Side-chain changes in a minibinder designed against a bacterial DUF3127 protein

A tryptophan on a β-strand was the most distinctive residue of the site chosen on the target, a bacterial DUF3127 domain-containing protein. Around it lay phenylalanines and several basic side chains, facing a helical binder of 91 residues. All structures and effects described here were computed, and none was measured.

Target sequence: MTIQISGKLHAIFEAQQITERFRKREFVLELSDNPDYPQYVMFQLANDRCDHIDGFGIGDIVHLEFNLRGREWNSPQGDTKYFNSLDVWKIEKTGSGNNALSGTDEPPPHNDEFLKDVPF

Starting binder sequence: SDYEEFYIMLDSFLEGLGLSPEQSAAILKGLDIIYDVTSEDEMFEVYDKLMNKGDKEKLEKIADKLIEEADKLSPEELAELFKELVKEYLQ

Predicted complex (target, then binder):
């Protein structure tokens, strides 16, 4: 299942070469739909996609496309657990803190930044 | 590659159970070795046992044994050891 989200880069960790065939890189996105209660969500990049975050910085505004993967597990002792992963397949920088105040993805006419998601 | 999803799912599972990064890597590397020296089918049989029959304690024991023997055994011997441990602990 592919989901899209935008947010601010909060942390970027070093890539880890786990095996010859598997490499991963974790990063944290700050989500601030409610600025009093920011959410800090960890995502991961696999293999060649680990390099897609090169040149990004903390504070950059980014747009992600990711797969939400989930699995039910029934332990040998009879317990049930659920495991999730957030596997990013596309990351784009859409703004930086310095110029982002006036920057918008909107076409030319806007009277208010709150209207940038409105189709009108 | 073709097996990226299986690595992601297994790595996430092992981390979620609370295995250390070194333990998780040992298990993932063991699967690579089985693939390389025996077969894709045997690798998936081991994968299925790990995901469906493994728990933290058993998987830690398997990982720790693989780590202990990594420098002492050939790839063929490590693959056989891994398959034997899976058979013994993951009924």

Round 1 tested E5L/Y7I/F13Y, and in silico affinity declined sharply relative to the starting design. No reliable pose emerged. In the starting binder's first helix, E5 had formed a salt bridge with target R69, Y7 had rested on target R21 and F22, and F13 had lain against target W73 and F83. The loss could not be assigned to any one mutation.

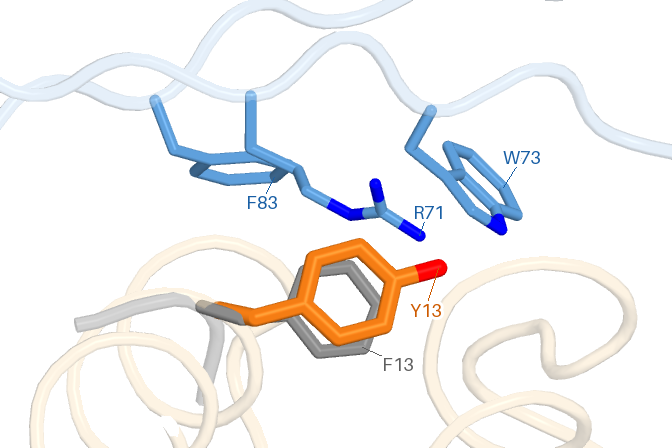
F13Y beside target R71, W73 and F83, with the old side chain in gray, the new one in orange and target residues in blue. These views use one predicted model apiece and draw its polar contacts as dashes; only those that persist from model to model count as bonds in the text.

In round 2, E5L alone left the binder about as potent as before, by prediction. Leucine still packed against target R69 but could not pair with its charge. That salt bridge therefore seemed dispensable, and E5L by itself did not account for round 1. The starting design remained the current lead.

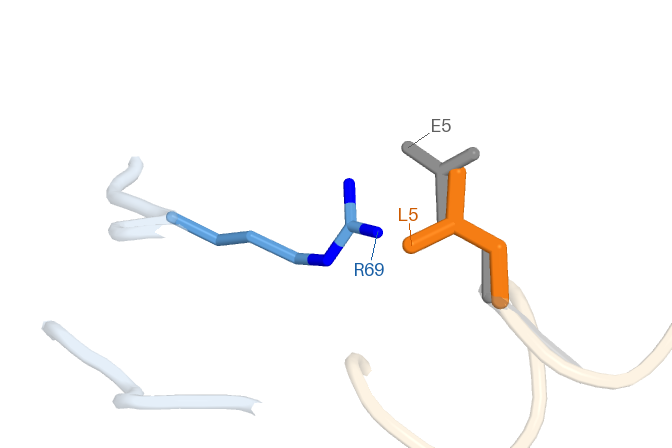
E5L beside target R69.

Given I8K/K29F/N52Y in round 3, predicted binding dropped steeply, and the complex could not be modelled with confidence. Binder I8 had sat among target F22, A46 and D87, K29 in the second helix had touched target T19, and N52 in the third had hydrogen-bonded to target R71. A charge in the largely nonpolar setting of position 8 was one plausible cause, though it was not isolated.

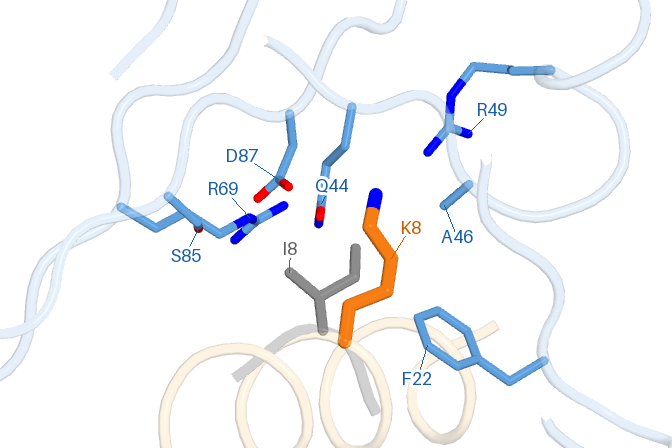
I8K, laid onto the earlier pose, with target F22, A46, D87 and neighbors.

The computed consequence of E4Y/Y7M/D55L in round 4 was greatly weakened binding, again without a dependable pose. Binder E4 had packed on target A46, hydrogen-bonded to N47 and formed a salt bridge with R49. The binder's loop residue D55 had touched target W73 and hydrogen-bonded to Q77. Both carboxylates and the ring of Y7 were removed together, so their contributions could not be separated.

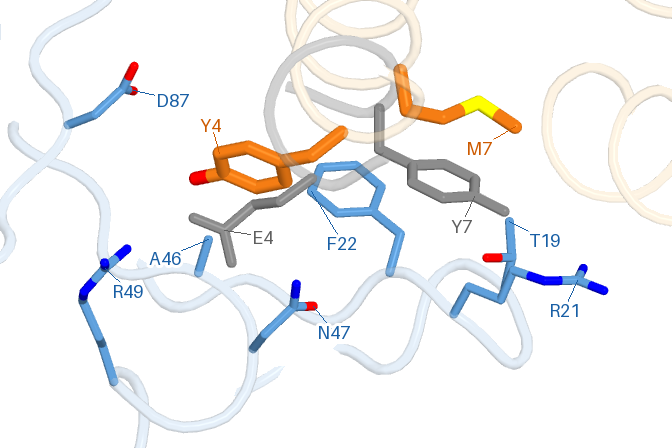
E4Y/Y7M near target R21, F22, A46, N47 and R49.

When S12T was applied in round 5, predicted binding went up. Serine in the binder's first helix had hydrogen-bonded to the backbone of target N84, whereas threonine packed against target F83. The added methyl group may have suited this aromatic surface better than a purely polar contact did. The S12T variant became the current lead.

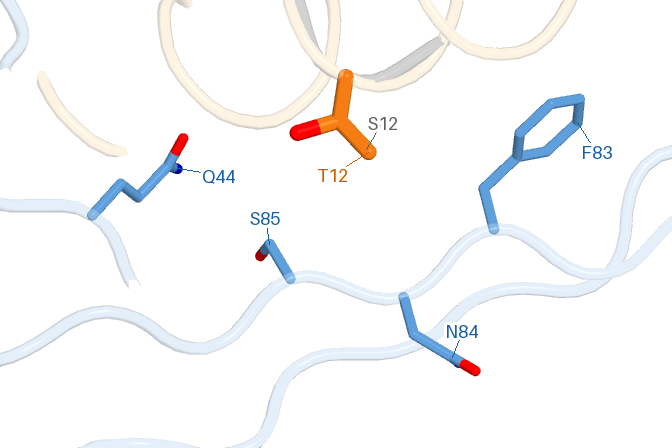
S12T near target F83 and N84, with the old binder laid onto the new pose.

The D32E variant of round 6 brought neither gain nor loss in modelled binding and was not adopted. In the binder's second helix, aspartate had hydrogen-bonded to target T19 and formed a salt bridge with target R21. The longer glutamate kept the hydrogen bond and replaced the ion pair with packing on both residues, apparently an even exchange.

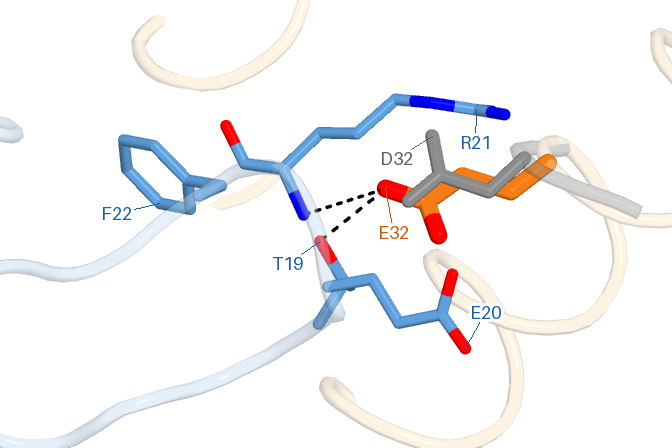
D32E beside target T19 and R21.

Round 7 introduced E4D/E5M/Y35R, and in silico affinity fell below that of the current lead. Binder D4 kept the bonds to target N47 and R49 but no longer reached A46, while M5 retained only packing against target R69. Binder Y35 had rested on target R21, and arginine there brought two positive charges together. Repulsion and lost packing were both possible causes.

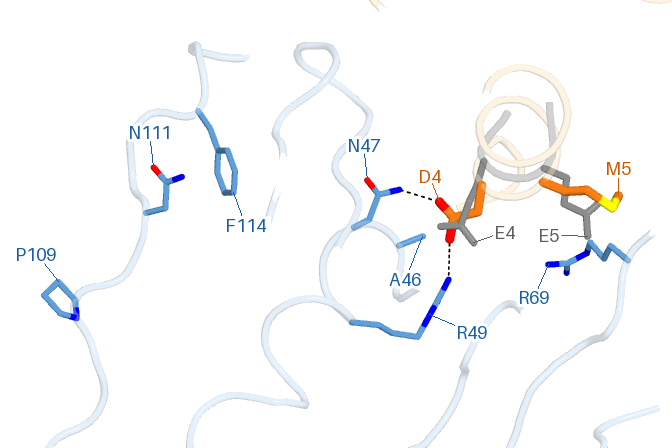
E4D/E5M near target A46, N47, R49 and R69.

In round 8, D11F was predicted to render the binder less potent. Aspartate in the first helix had packed on target F22 and K24 and formed a salt bridge with the lysine. Phenylalanine kept the packing and extended it to target I18, and binder L28 gained contacts with target T19 and F22. In this background, the added nonpolar contact seemingly did not repay the lost ion pair.

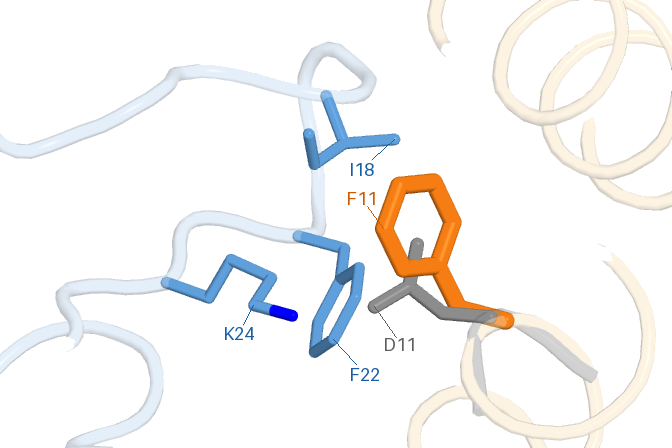
D11F among target I18, F22 and K24.

With E4D/E5D/K29E in round 9, computed binding dropped markedly. Binder D4 held on to target N47 but lost A46 and the salt bridge with R49, while D5 still paired with target R69 and E29 still touched target T19. The pose shifted, and hydrogen bonds from binder M51 and D55 to target W73 and Q77, respectively, disappeared. Keeping the charges at positions 4 and 5 was thus not enough to preserve the interface in this combination.

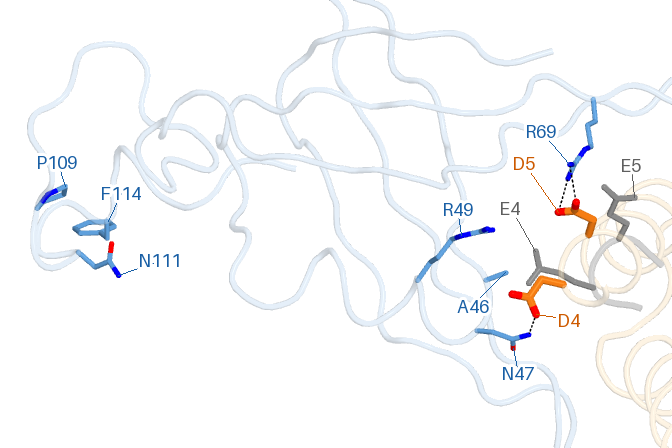
E4D/E5D near target A46, N47, R49 and R69.

The predicted consequence of E4N in round 10 was weakened binding. Asparagine still hydrogen-bonded to target N47, but it was too short to pack on A46 and had no charge to offer R49. This single change suggested that the reach and charge of glutamate were useful at binder position 4, in keeping with both aspartate-containing variants.

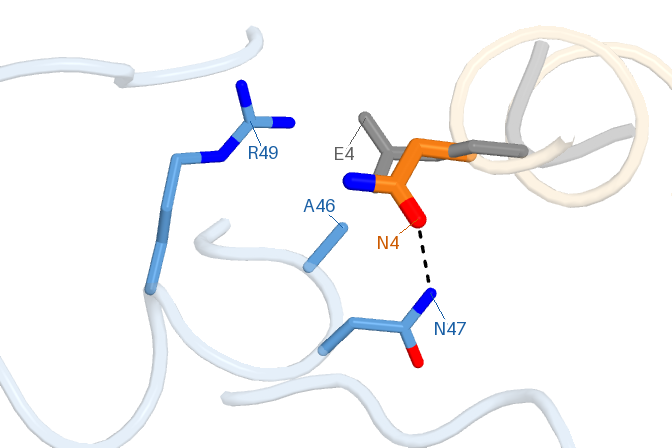
E4N beside target A46, N47 and R49.

When I8M/L28F/K29D was applied in round 11, predicted binding went far down, and no trustworthy pose was obtained. The mutations replaced the binder's branched I8 beside target F22, enlarged L28 near target I18, and reversed the charge of K29 beside target T19. Without a pose, the contacts could not show which change mattered.

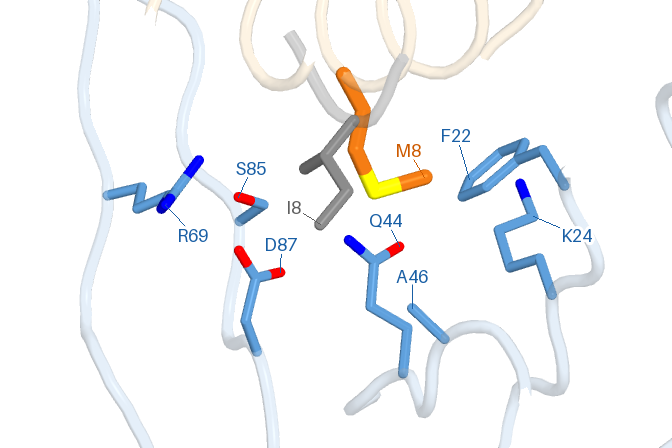
I8M with target F22, A46, D87 and neighbors.

The A25K variant of round 12 was set aside, as it bound less well in the model. Alanine in the binder's second helix had only grazed target I18, and lysine packed against it. The added contact did not explain the decline, although a charged side chain may be a poor partner for isoleucine.

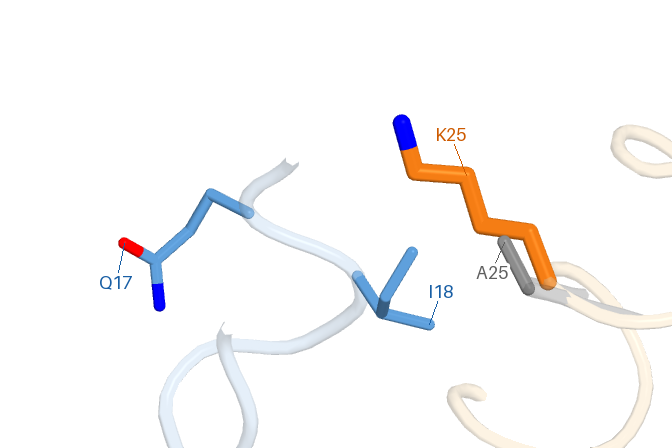
A25K beside target Q17 and I18.

For E5D/M9Q/N52E in round 13, in silico affinity was on par with the current lead, which was retained. Binder D5 kept the salt bridge with target R69, and Q9 gave up the packing of methionine on target R71. Binder N52 had only brushed target N74 in this lead, and glutamate made no lasting contact. These three positions appeared fairly tolerant.

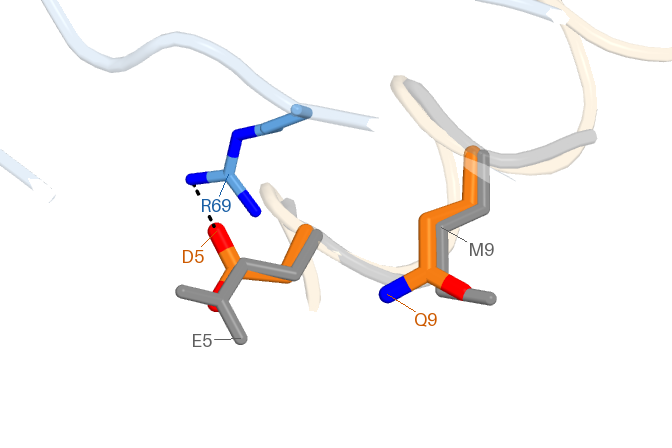
E5D/M9Q near target R69, with the old binder laid onto the new pose.

In round 14, P21L was expected to leave potency essentially unchanged, and it was not adopted. Proline in the binder's second helix had made no stable contact, whereas leucine reached target I18. Elsewhere, the backbone hydrogen bond to target W73 passed from binder M51 to G54, and binder D55 traded its bond to target Q77 for packing on P76. These gains and losses may have cancelled.

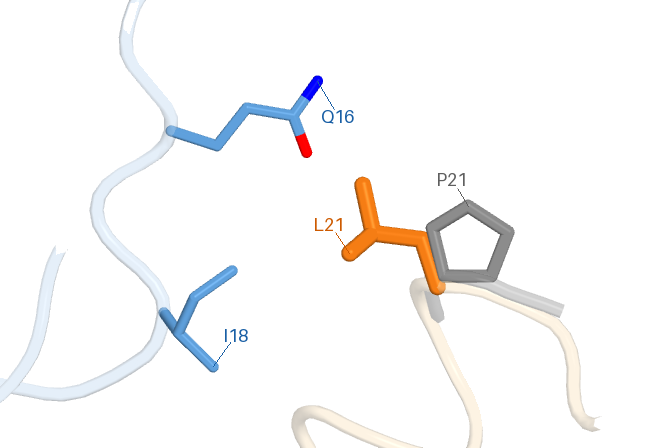
P21L beside target Q16 and I18.

Given D11F/P21L/D32E in round 15, predicted binding rose, and this variant became the current lead. Binder F11 again gave up the salt bridge and packed on target I18, F22 and K24, L21 lightly touched target Q16 and I18, and E32 hydrogen-bonded to target T19 while packing on T19 and R21. Binder G54 and D55 engaged target W73 and P76 as in round 14. Singly, one of these mutations had been unfavorable and two neutral, so the gain belonged to the combination. All three faced the same stretch of target and may have fitted it jointly, though the contacts did not reveal how.

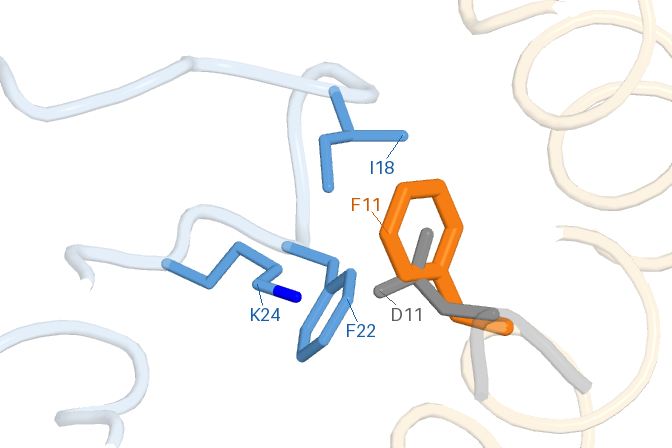
D11F among target I18, F22 and K24.

The computed consequence of L28F in round 16 was much weaker binding than that of the new lead. Binder L28 had packed on target T19, and phenylalanine added contact with I18, but the salt bridge between binder E15 and target K24 was lost. The larger ring may have crowded this part of the interface, which would also fit round 11.

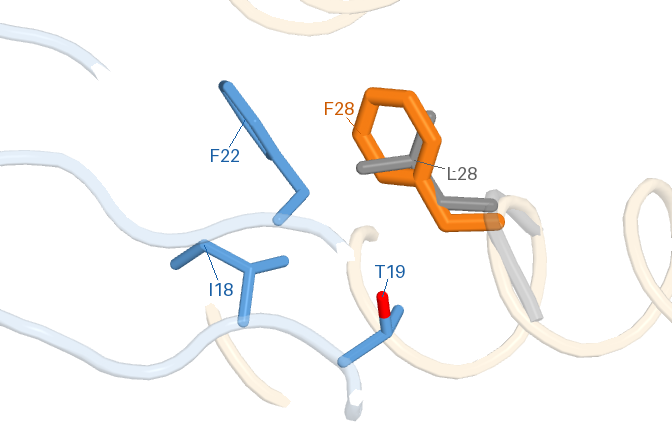
L28F near target I18, T19 and F22.

When I8H was applied in round 17, predicted binding went down severely. Histidine kept the packing of isoleucine on target F22 and D87 and added hydrogen bonds to target Q44 and D87. Those bonds may not have repaid the cost of burying a polar ring. Since the variants containing lysine or methionine here also fared badly, the branched, nonpolar shape of isoleucine seemed to suit binder position 8.

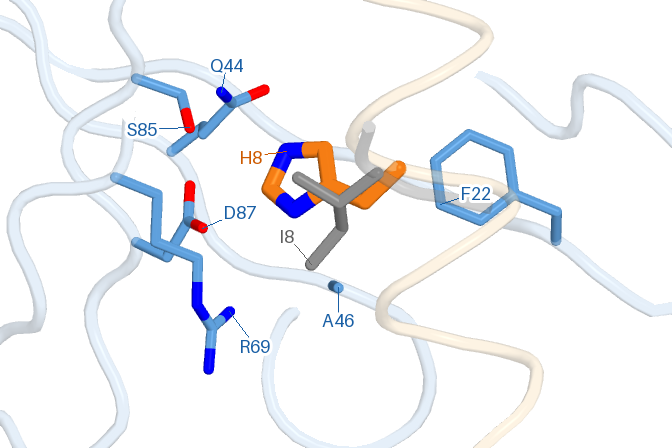
I8H with target F22, Q44, D87 and neighbors.

The best design overall was that of round 15, carrying D11F/S12T/P21L/D32E. It had a confidently modelled interface and was predicted to bind far better than the starting design.

Final binder sequence: SDYEEFYIMLFTFLEGLGLSLEQSAAILKGLEIIYDVTSEDEMFEVYDKLMNKGDKEKLEKIADKLIEEADKLSPEELAELFKELVKEYLQ

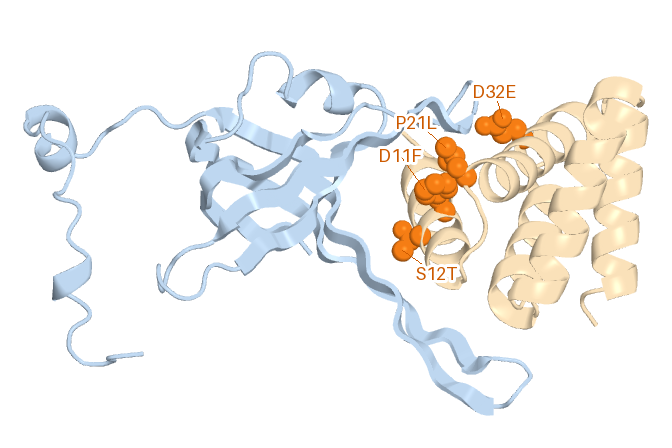
The final complex, with the target in pale blue, the binder in pale orange and side chains that differ from the start as orange spheres.

Overall, the predictions favored a binder that covered the target's aromatic residues with nonpolar side chains and met its basic residues with acids. Binder Y7, I8 and F11 lay on target F22, and F13 and L17 on target W73 and F83. Binder E4, E15 and D36 paired with target R49, K24 and R21, respectively, although E15 and D36 were never varied. Single mutations supported a long acid at binder position 4, isoleucine at 8, alanine at 25 and leucine at 28. Threonine was preferred at 12, even though its contact with target F83 did not persist in the final model. Phenylalanine at 11 was favored only alongside L21 and E32, while positions 5, 9 and 52 allowed some latitude. The changes to avoid, by prediction, were a shorter or neutral residue at 4, a polar one at 8, lysine at 25 and an aromatic ring at 28, and added contacts alone were no assurance of improvement.